Target, a nuclear transport factor 2 family protein from Actinomycetes: MSLVDSVRDAEVARSTAMAAGDLDALADLLHEDLRYGHASGLWDTKAEYLAKLAGGTLVYPAMTSTETGVLEADGLVLLWVEVDAEVITPAGQRHMHNASLTVWDVQGERPRMVAHQPTVLA

Starting design, a 69-residue minibinder: RALLRYVSRRFLRELMERNPHAENWIRQAESVLEYLARRAARRGSGGDPAAQERKQARILHAILGRQLR

A model of the two together, with the target as the first chain:
């Protein structure tokens, strides 16, 4: 199995864990140096992001990621995805449609996401 | 901004003028460069700086080049 294939599996596992609310599985896919970007331009650390999900102020009852591009370089795999998700916040539920870059460090025993940066699609 | 080591302000302005998602593409490129800088700082300065800069430039070029296809 290639490093790229391992990252493809990891992104499927990430979207599955997000939709299931499985925070332990999600935490295993995230690097300690994670910067999780949001469409606002702000970003969370791993701990901040997991705390939002654990606290229930951010819930993703459904999430699907579809690969649109990939690059392996310098111990990283860059995986571009188109994300369709349902999102629940205190303001209500909405549909999310983003083009996102996910950046995975592949130097360890398993892929760990180090960066996520979305672009909102119409 | 770390990106300016690799591209001019004029290039960024032109990219933003032609592409409605350019600001987000630029943020994507910056997030990768920032991670690589943090990783290099943890490893110290034992490598070849010019080789490291070429690797970073290749990654930057791939991110921005994908957006220009």
């Amino acid at each position: 199995m290639s490093l790229v294939d391992s990252v493809r599996d990891a992104e499927v596992a990430r979207s599955t864990a997000m939709a299931a609310g499985d925070l332990d599985a999600l935490a295993d896919l995230l690097h300690e140096d994670l910067r999780y970007g949001h469409a606002s331009g702000l970003w969370d650390t791993k701990a901040e992001y997991l705390a939002k999900l654990a606290g229930g102020t951010l819930v993703y009852p459904a999430m699907t990621s579809t690969e649109t591009g990939v690059l392996e370089a310098d111990g990283l795999v860059l995986l571009w995805v188109e994300v369709d998700a349902e999102v629940i916040t205190p303001a209500g539920q909405r549909h999310m449609h983003n083009a996102s870059l996910t950046v995975w460090d592949v130097q360890g025993e398993r892929p760990r996401m180090v960066a996520h940066q979305p672009t909102v699609l119409a | 901004r770390a990106l300016l080591r690799y591209v001019s302000r004029r290039f960024l302005r032109e990219l933003m003028e032609r592409n409605p998602h350019a600001e987000n593409w630029i943020r994507q490129a910056e997030s990768v460069l920032e991670y690589l800088a943090r990783r290099a700082a943890r490893r110290g300065s034992g490598g070849d700086p010019a080789a490291q800069e070429r690797k970073q430039a290749r990654i930057l070029h791939a991110i921005l080049g994908r957006q220009l296809r």

The site lies mostly on the target's strands, where hydrophobic side chains such as L76, L78, W80, L101, V103 and V114 sit near polar ones such as R35, D105, Q117 and T119. Loops add D33 and D74. The binder meets this surface mainly with helices 3 and 4. All structures and binding outcomes here are computed, and none has been checked by experiment. Each trial alters the template, meaning the best design so far.

In helix 3, binder Y35 rests against target D33, L76, D105 and V114 and hydrogen-bonds to D105. What is the predicted binding outcome of Y35R?

A large reduction, and the starting design remains the template. The variant cannot be placed on the target with confidence, so its contacts are unknown. Arginine might seem suited to the nearby aspartates, but it probably replaces the ring poorly against the leucine and valine.

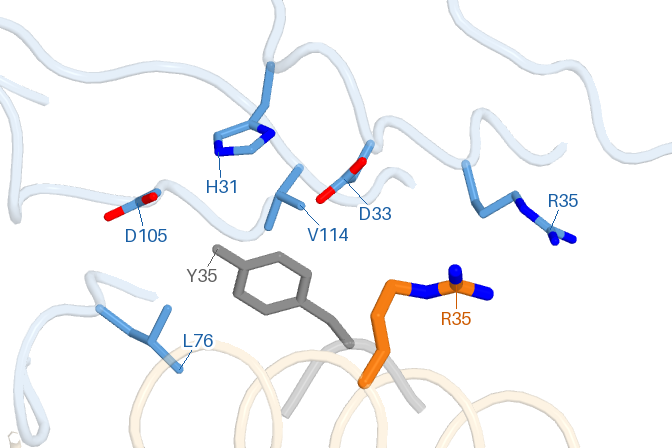
Y35R near target D33, L76, D105 and V114, with the old side chain gray, the new one orange and target residues blue. These views use one predicted model apiece and draw its polar contacts as dashes; the description keeps to bonds found in a majority of the models.

Binder E34, in helix 3, forms a salt bridge with target R35, while Q56, in helix 4, has no steady contact. Is a variant with E34D and Q56D predicted to outperform the template?

Yes, by a wide margin, and it becomes the template. Binder D34 keeps the salt bridge, and D56 sits near the like charge of target D74. Binder Q28 and Q52 gain hydrogen bonds to target W80 and D74, respectively, while a few contacts elsewhere disappear. These changes do not readily explain so large a gain, and neither substitution can be credited alone.

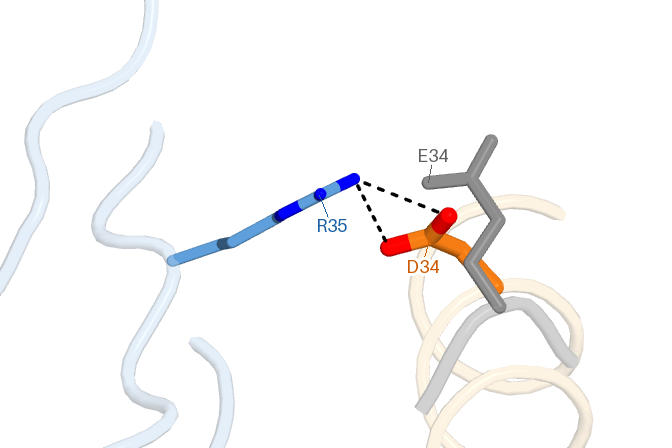
E34D beside target R35.

In helix 4, binder I59 touches target A73, and R66 lies against target W80 while hydrogen-bonding to the T68 backbone. True or false: I59F with R66F strengthens predicted binding?

False; it gets much weaker, and the pair is dropped. Binder F59 contacts target A73, D74 and L76, and F66 contacts G69 and W80. The bond to T68 goes, as does the one from binder Q52 to target D74. The rings may be too bulky here, though their effects cannot be separated.

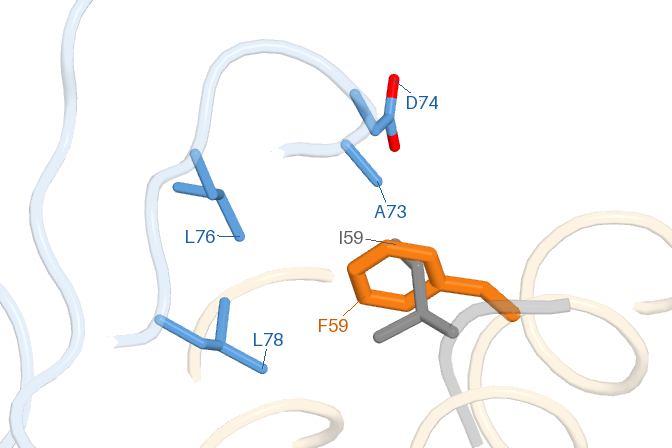
I59F among target A73, D74, L76 and L78.

Binder Y35 now leans on target L76 and V114. What does Y35V do to predicted binding?

It reduces it, so tyrosine stays. The valine touches target L76, V103 and V114, but binder R39 loses its salt bridge to target D74 and takes over the bond to Q107 from binder R43. Since arginine also fares poorly, the position seems to want a large ring, beyond simple hydrophobicity or length.

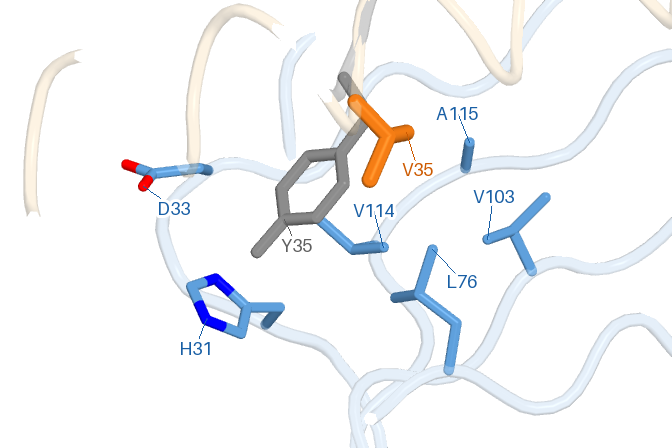
Y35V with target L76, V103 and V114.

Binder N24, in helix 3, touches target T119. Does the N24Q variant beat the template at modelled binding?

Yes, and it is the new template. The binder shifts on the target, with Q24 lying against target G41 and hydrogen-bonding to Q117. Binder W25 now meets target L101 and Q117, and H21 regains T119, while Q28 gives up several contacts. The benefit may come from this repositioning as much as from the glutamine itself.

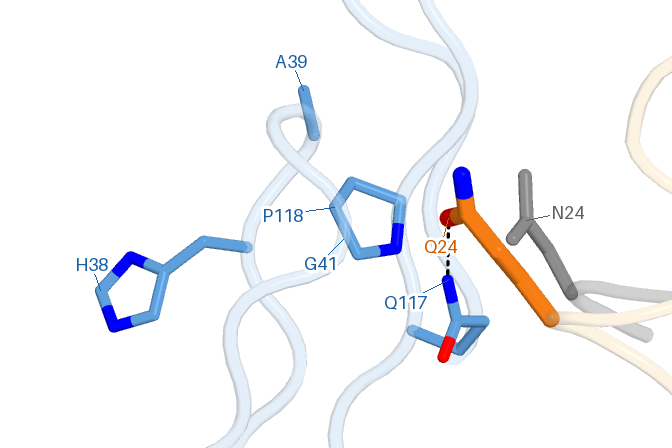
N24Q near target G41 and Q117, with the old binder laid onto the new pose.

Binder R27, in helix 3, hydrogen-bonds to the backbone of target G41 and touches W43, while I63, in helix 4, sits against target L78 and L101. True or false: R27V with I63T improves predicted binding?

False; it weakens, and both are discarded. The binder moves again, leaving V27 against target Q117 and T63 against W80, and binder W25 loses target L101. A small polar threonine probably suits the leucines less well, and valine has no side-chain hydrogen bond to offer, but either substitution could be responsible.

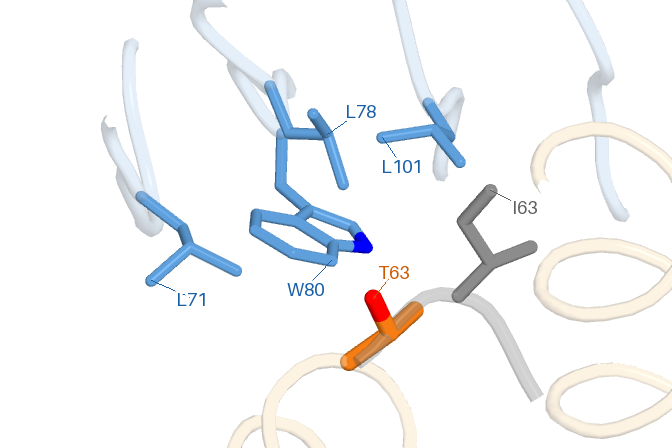
I63T among target L78, W80 and L101.

Binder Q28, in helix 3, hydrogen-bonds to the backbone of target R35 and H116 and touches W43, A115 and Q117. What outcome is predicted for Q28Y?

A reduction in binding, leaving the template as it is. The tyrosine lies against target L101, A115, H116 and Q117 and hydrogen-bonds to the backbone of L101 and A115, while binder R27 loses target W43. The contacts look reasonable, but fitting a hydroxyl so close to the strands may cost more than its bonds return.

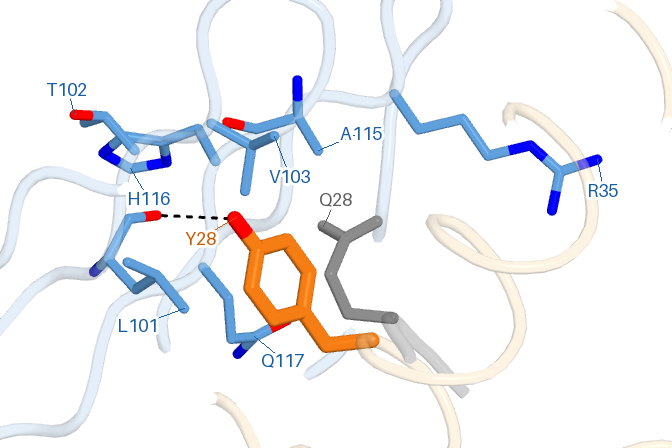
Q28Y with target L101, A115, H116 and Q117.

Binder Q24 touches target G41 and hydrogen-bonds to Q117. Is Q24A expected to outperform the template?

No, they perform alike, and glutamine is retained. Alanine only grazes target Q117, but binder Q28 picks up a hydrogen bond to it, and R39 gains bonds to target G75 and Q107. The glutamine's own bond therefore looks dispensable, perhaps because others compensate.

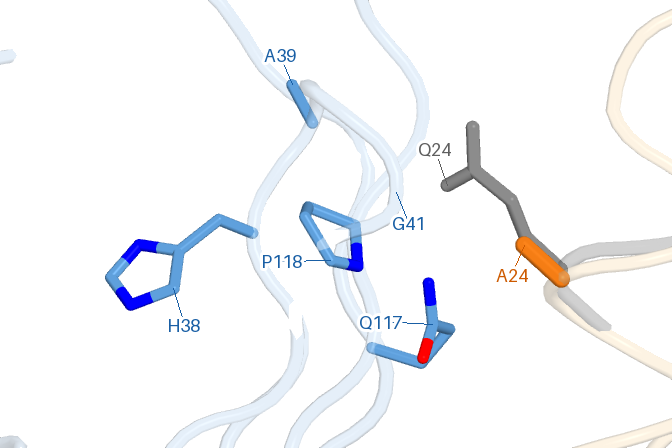
Q24A near target G41 and Q117.

Binder Q52, in helix 4, hydrogen-bonds to target D74. True or false: Q52R strengthens computed binding?

False; it is essentially unchanged, and the substitution is not kept. Despite its opposite charge, the arginine makes no lasting contact with D74 or any other target residue. Binder R39 gains bonds to target G75 and Q107, and A62 reaches target W80. The original bond seems to matter little.

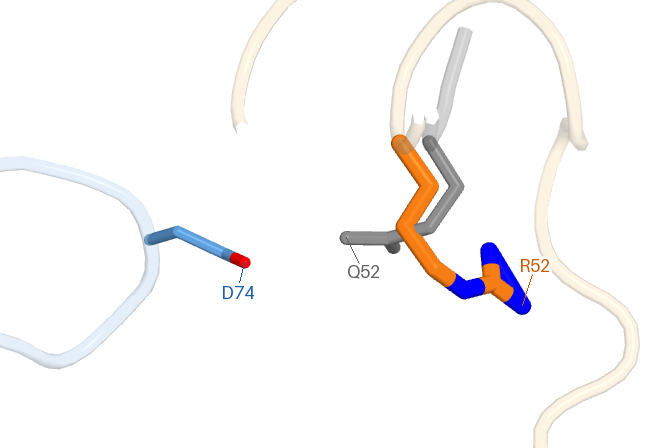
Q52R and target D74.

Binder R38, in helix 3, forms a salt bridge with target D33. What is the predicted effect of R38M on binding?

A large reduction, so arginine stays. Methionine only brushes target D33 and R35, and binder R27, Q28 and S31 all lose touch with target W43. Methionine is long but uncharged, which suggests that the salt bridge helps hold this stretch of helix in place.

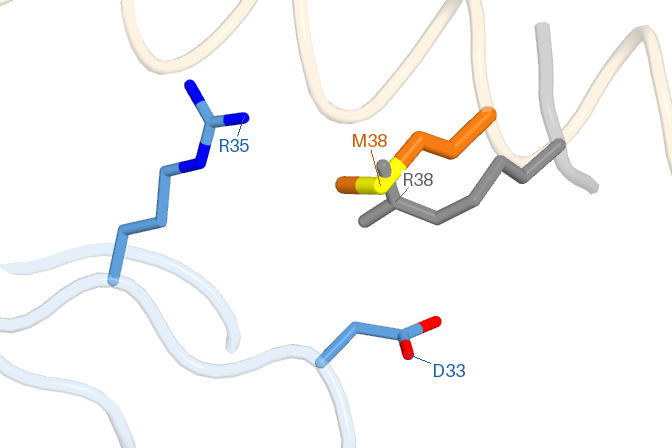
R38M beside target D33 and R35.

Binder Q28 still bonds to the backbone of target R35 and H116 and lies against W43, A115 and Q117. Does Q28F outperform the template in predicted binding?

Yes, and it becomes the template. The ring settles against target L101, V103, A115, H116 and Q117. Binder R43 gains a salt bridge to target D74, although R27 loses target W43. Phenylalanine differs from tyrosine only in lacking the hydroxyl, so this largely hydrophobic spot appears to welcome a ring provided its tip is nonpolar.

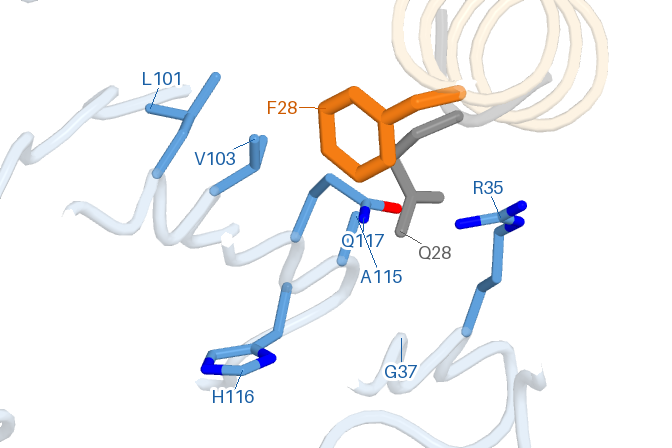
Q28F among target L101, V103, A115, H116 and Q117.

Binder W25, in helix 3, spans target L101, Q117 and T119. True or false: W25L tightens modelled binding?

False; it becomes far weaker, and tryptophan is kept. Leucine makes only a faint contact with target T119. Binder H21 also loses T119, and R66 loses a bond to target T68. The smaller side chain probably cannot cover the surface that the broad indole ring does.

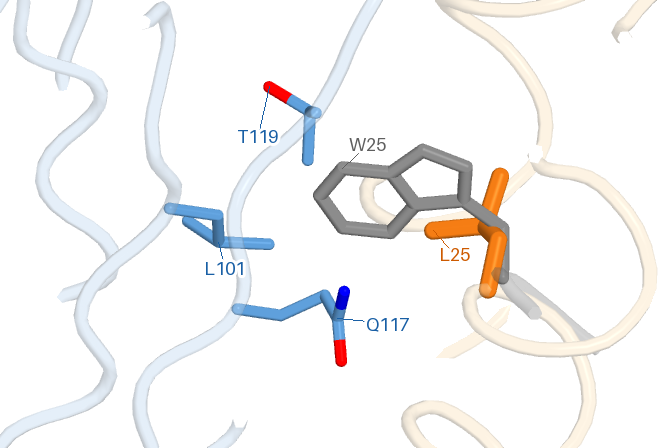
W25L with target L101, Q117 and T119.

Binder R66 hydrogen-bonds to both the side chain and the backbone of target T68 and rests on W80. What is the expected binding outcome of R66E?

No meaningful shift, and the template stands. Glutamate keeps the contact with target W80 but drops the bonds to T68. Neither those bonds nor the positive charge seems essential. This hints that I59F hurt the earlier paired trial, though phenylalanine at 66 could have its own cost.

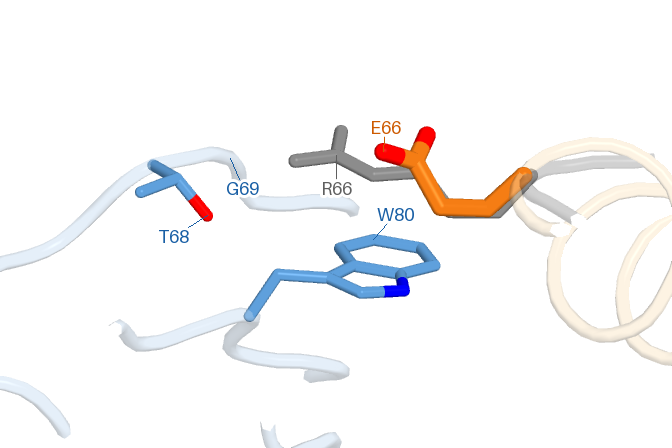
R66E near target T68 and W80.

Binder H21, in a loop, touches target T119. Is the H21N variant predicted to bind better than the template?

No, the two are comparable, and histidine stays. Asparagine makes the same contact, so this edge of the interface apparently does not need the ring.

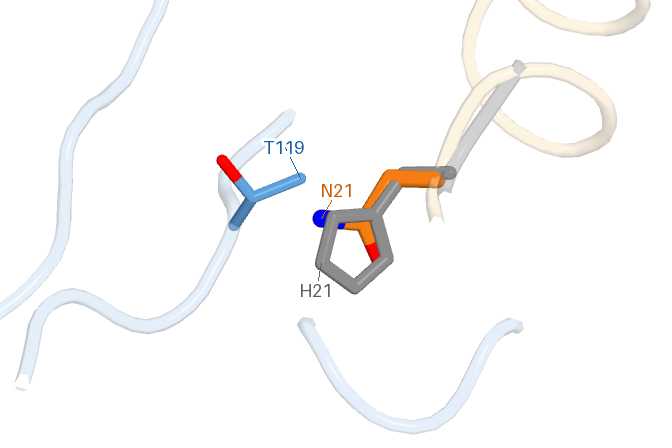
H21N beside target T119.

Binder W25 continues to cover target L101, Q117 and T119. True or false: W25Y strengthens predicted binding?

False; it gets weaker, and the substitution is set aside. Tyrosine keeps target Q117 and T119 and hydrogen-bonds to T119, but no longer reaches L101. It costs less than leucine does, yet both variants lose L101, which suggests that tryptophan's reach onto that hydrophobic residue matters.

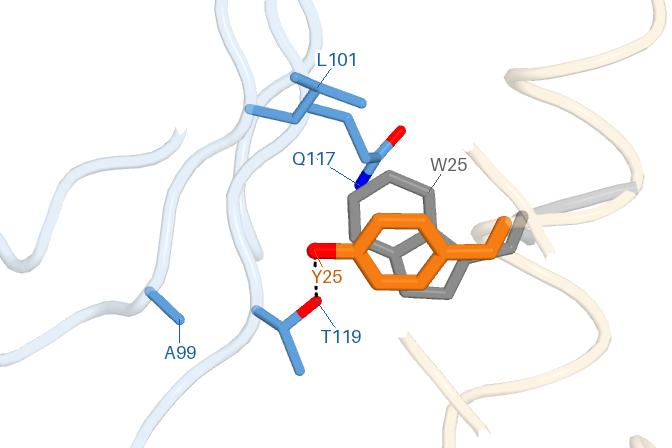
W25Y with target L101, Q117 and T119.

In the current template, binder Q24 only skims target H38, A39, G41 and Q117 through T119. What does the reversal Q24N do to predicted binding?

Nothing meaningful, so glutamine remains. Asparagine lightly touches target G41 and Q117, and binder W25 trades its packing against target T119 for a hydrogen bond. The earlier advantage of glutamine seems to depend on context, and it is no longer evident with F28 in place.

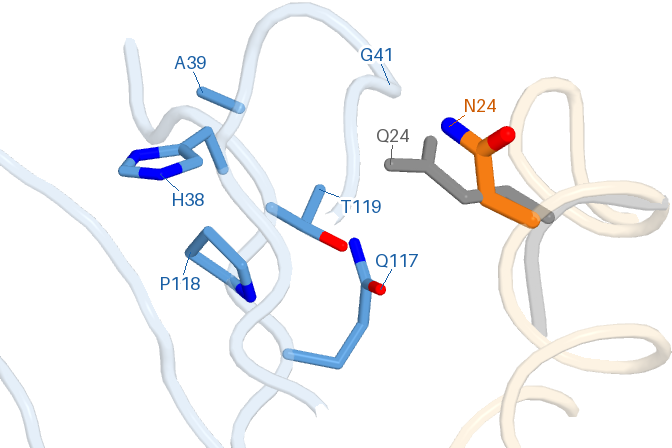
Q24N near target G41 and Q117.

Binder R58, in helix 4, has only glancing contact with target L71, E72 and A73. Does R58F come out ahead of the template in modelled binding?

No, they perform alike, and it is not adopted. The ring does lie against target L71 and A73, but extra hydrophobic contact at what is probably the rim brings no clear benefit.

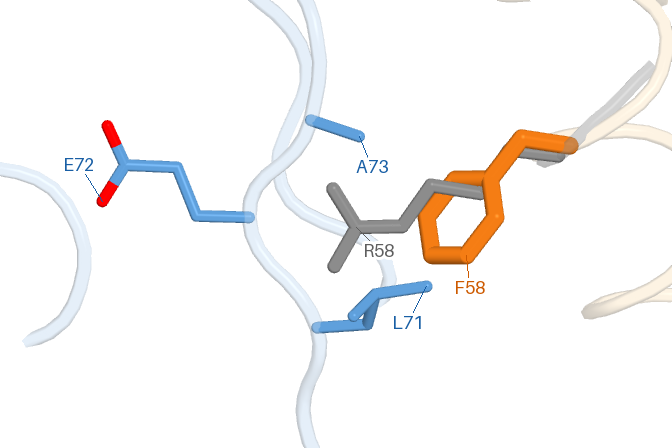
R58F with target L71, E72 and A73.

Binder R42, in helix 3, forms a salt bridge with target D33, and R58 still grazes target L71 through A73. True or false: R42Y with R58K improves predicted binding?

False; it is essentially unchanged, and neither is kept. Binder Y42 only brushes target D33, and K58 only brushes L71. Unless the substitutions offset each other, this salt bridge matters less than the one from binder R38, which remains to pair with D33.

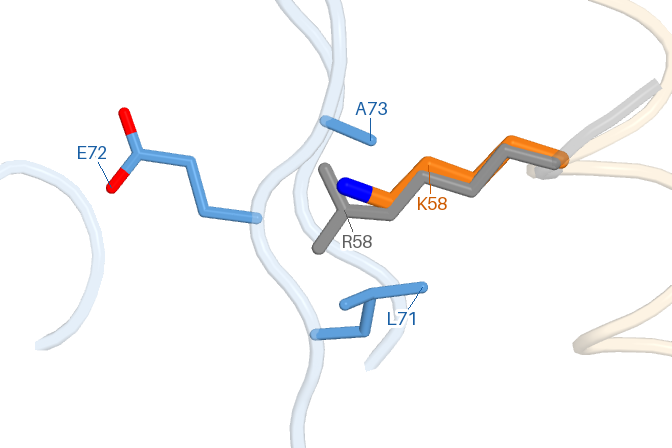
R58K near target L71, E72 and A73.

The best design overall carries N24Q, Q28F, E34D and Q56D. It has a confidently modelled interface and is predicted to bind far better than the starting design.

Final design: RALLRYVSRRFLRELMERNPHAEQWIRFAESVLDYLARRAARRGSGGDPAAQERKDARILHAILGRQLR

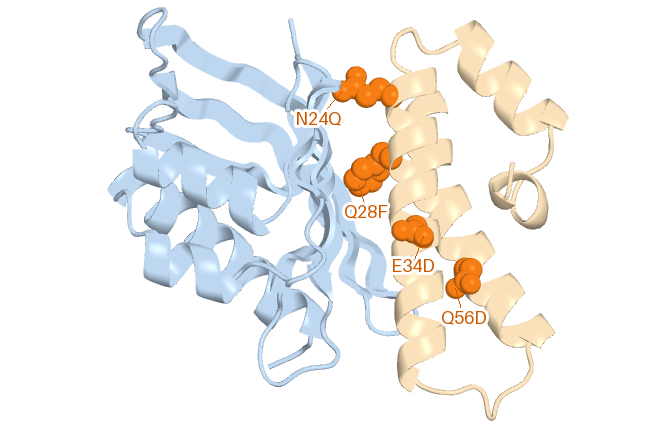
The whole final complex, with the target pale blue, the binder pale orange and side chains that differ from the start as orange spheres.

So what does this target want from a binder? The predictions favor aromatic side chains along helix 3: tryptophan at 25 across target L101, Q117 and T119, phenylalanine at 28 against L101, V103 and A115, and tyrosine at 35 by V114 and D105. They also favor arginine at 38, paired with target D33. Aspartates at binder 34 and 56 are supported only as a pair. The isoleucines at 59 and 63, facing target A73, L78 and L101, are reasonable to keep along with binder R27, though each was changed only alongside another residue.

Binder positions 21, 24, 52, 58 and 66, and probably 42, tolerate some variation. The predictions argue against shrinking the ring at 25, adding a hydroxyl to the ring at 28, replacing the tyrosine at 35 with valine or arginine, removing the charge at 38, or putting phenylalanine at both 59 and 66.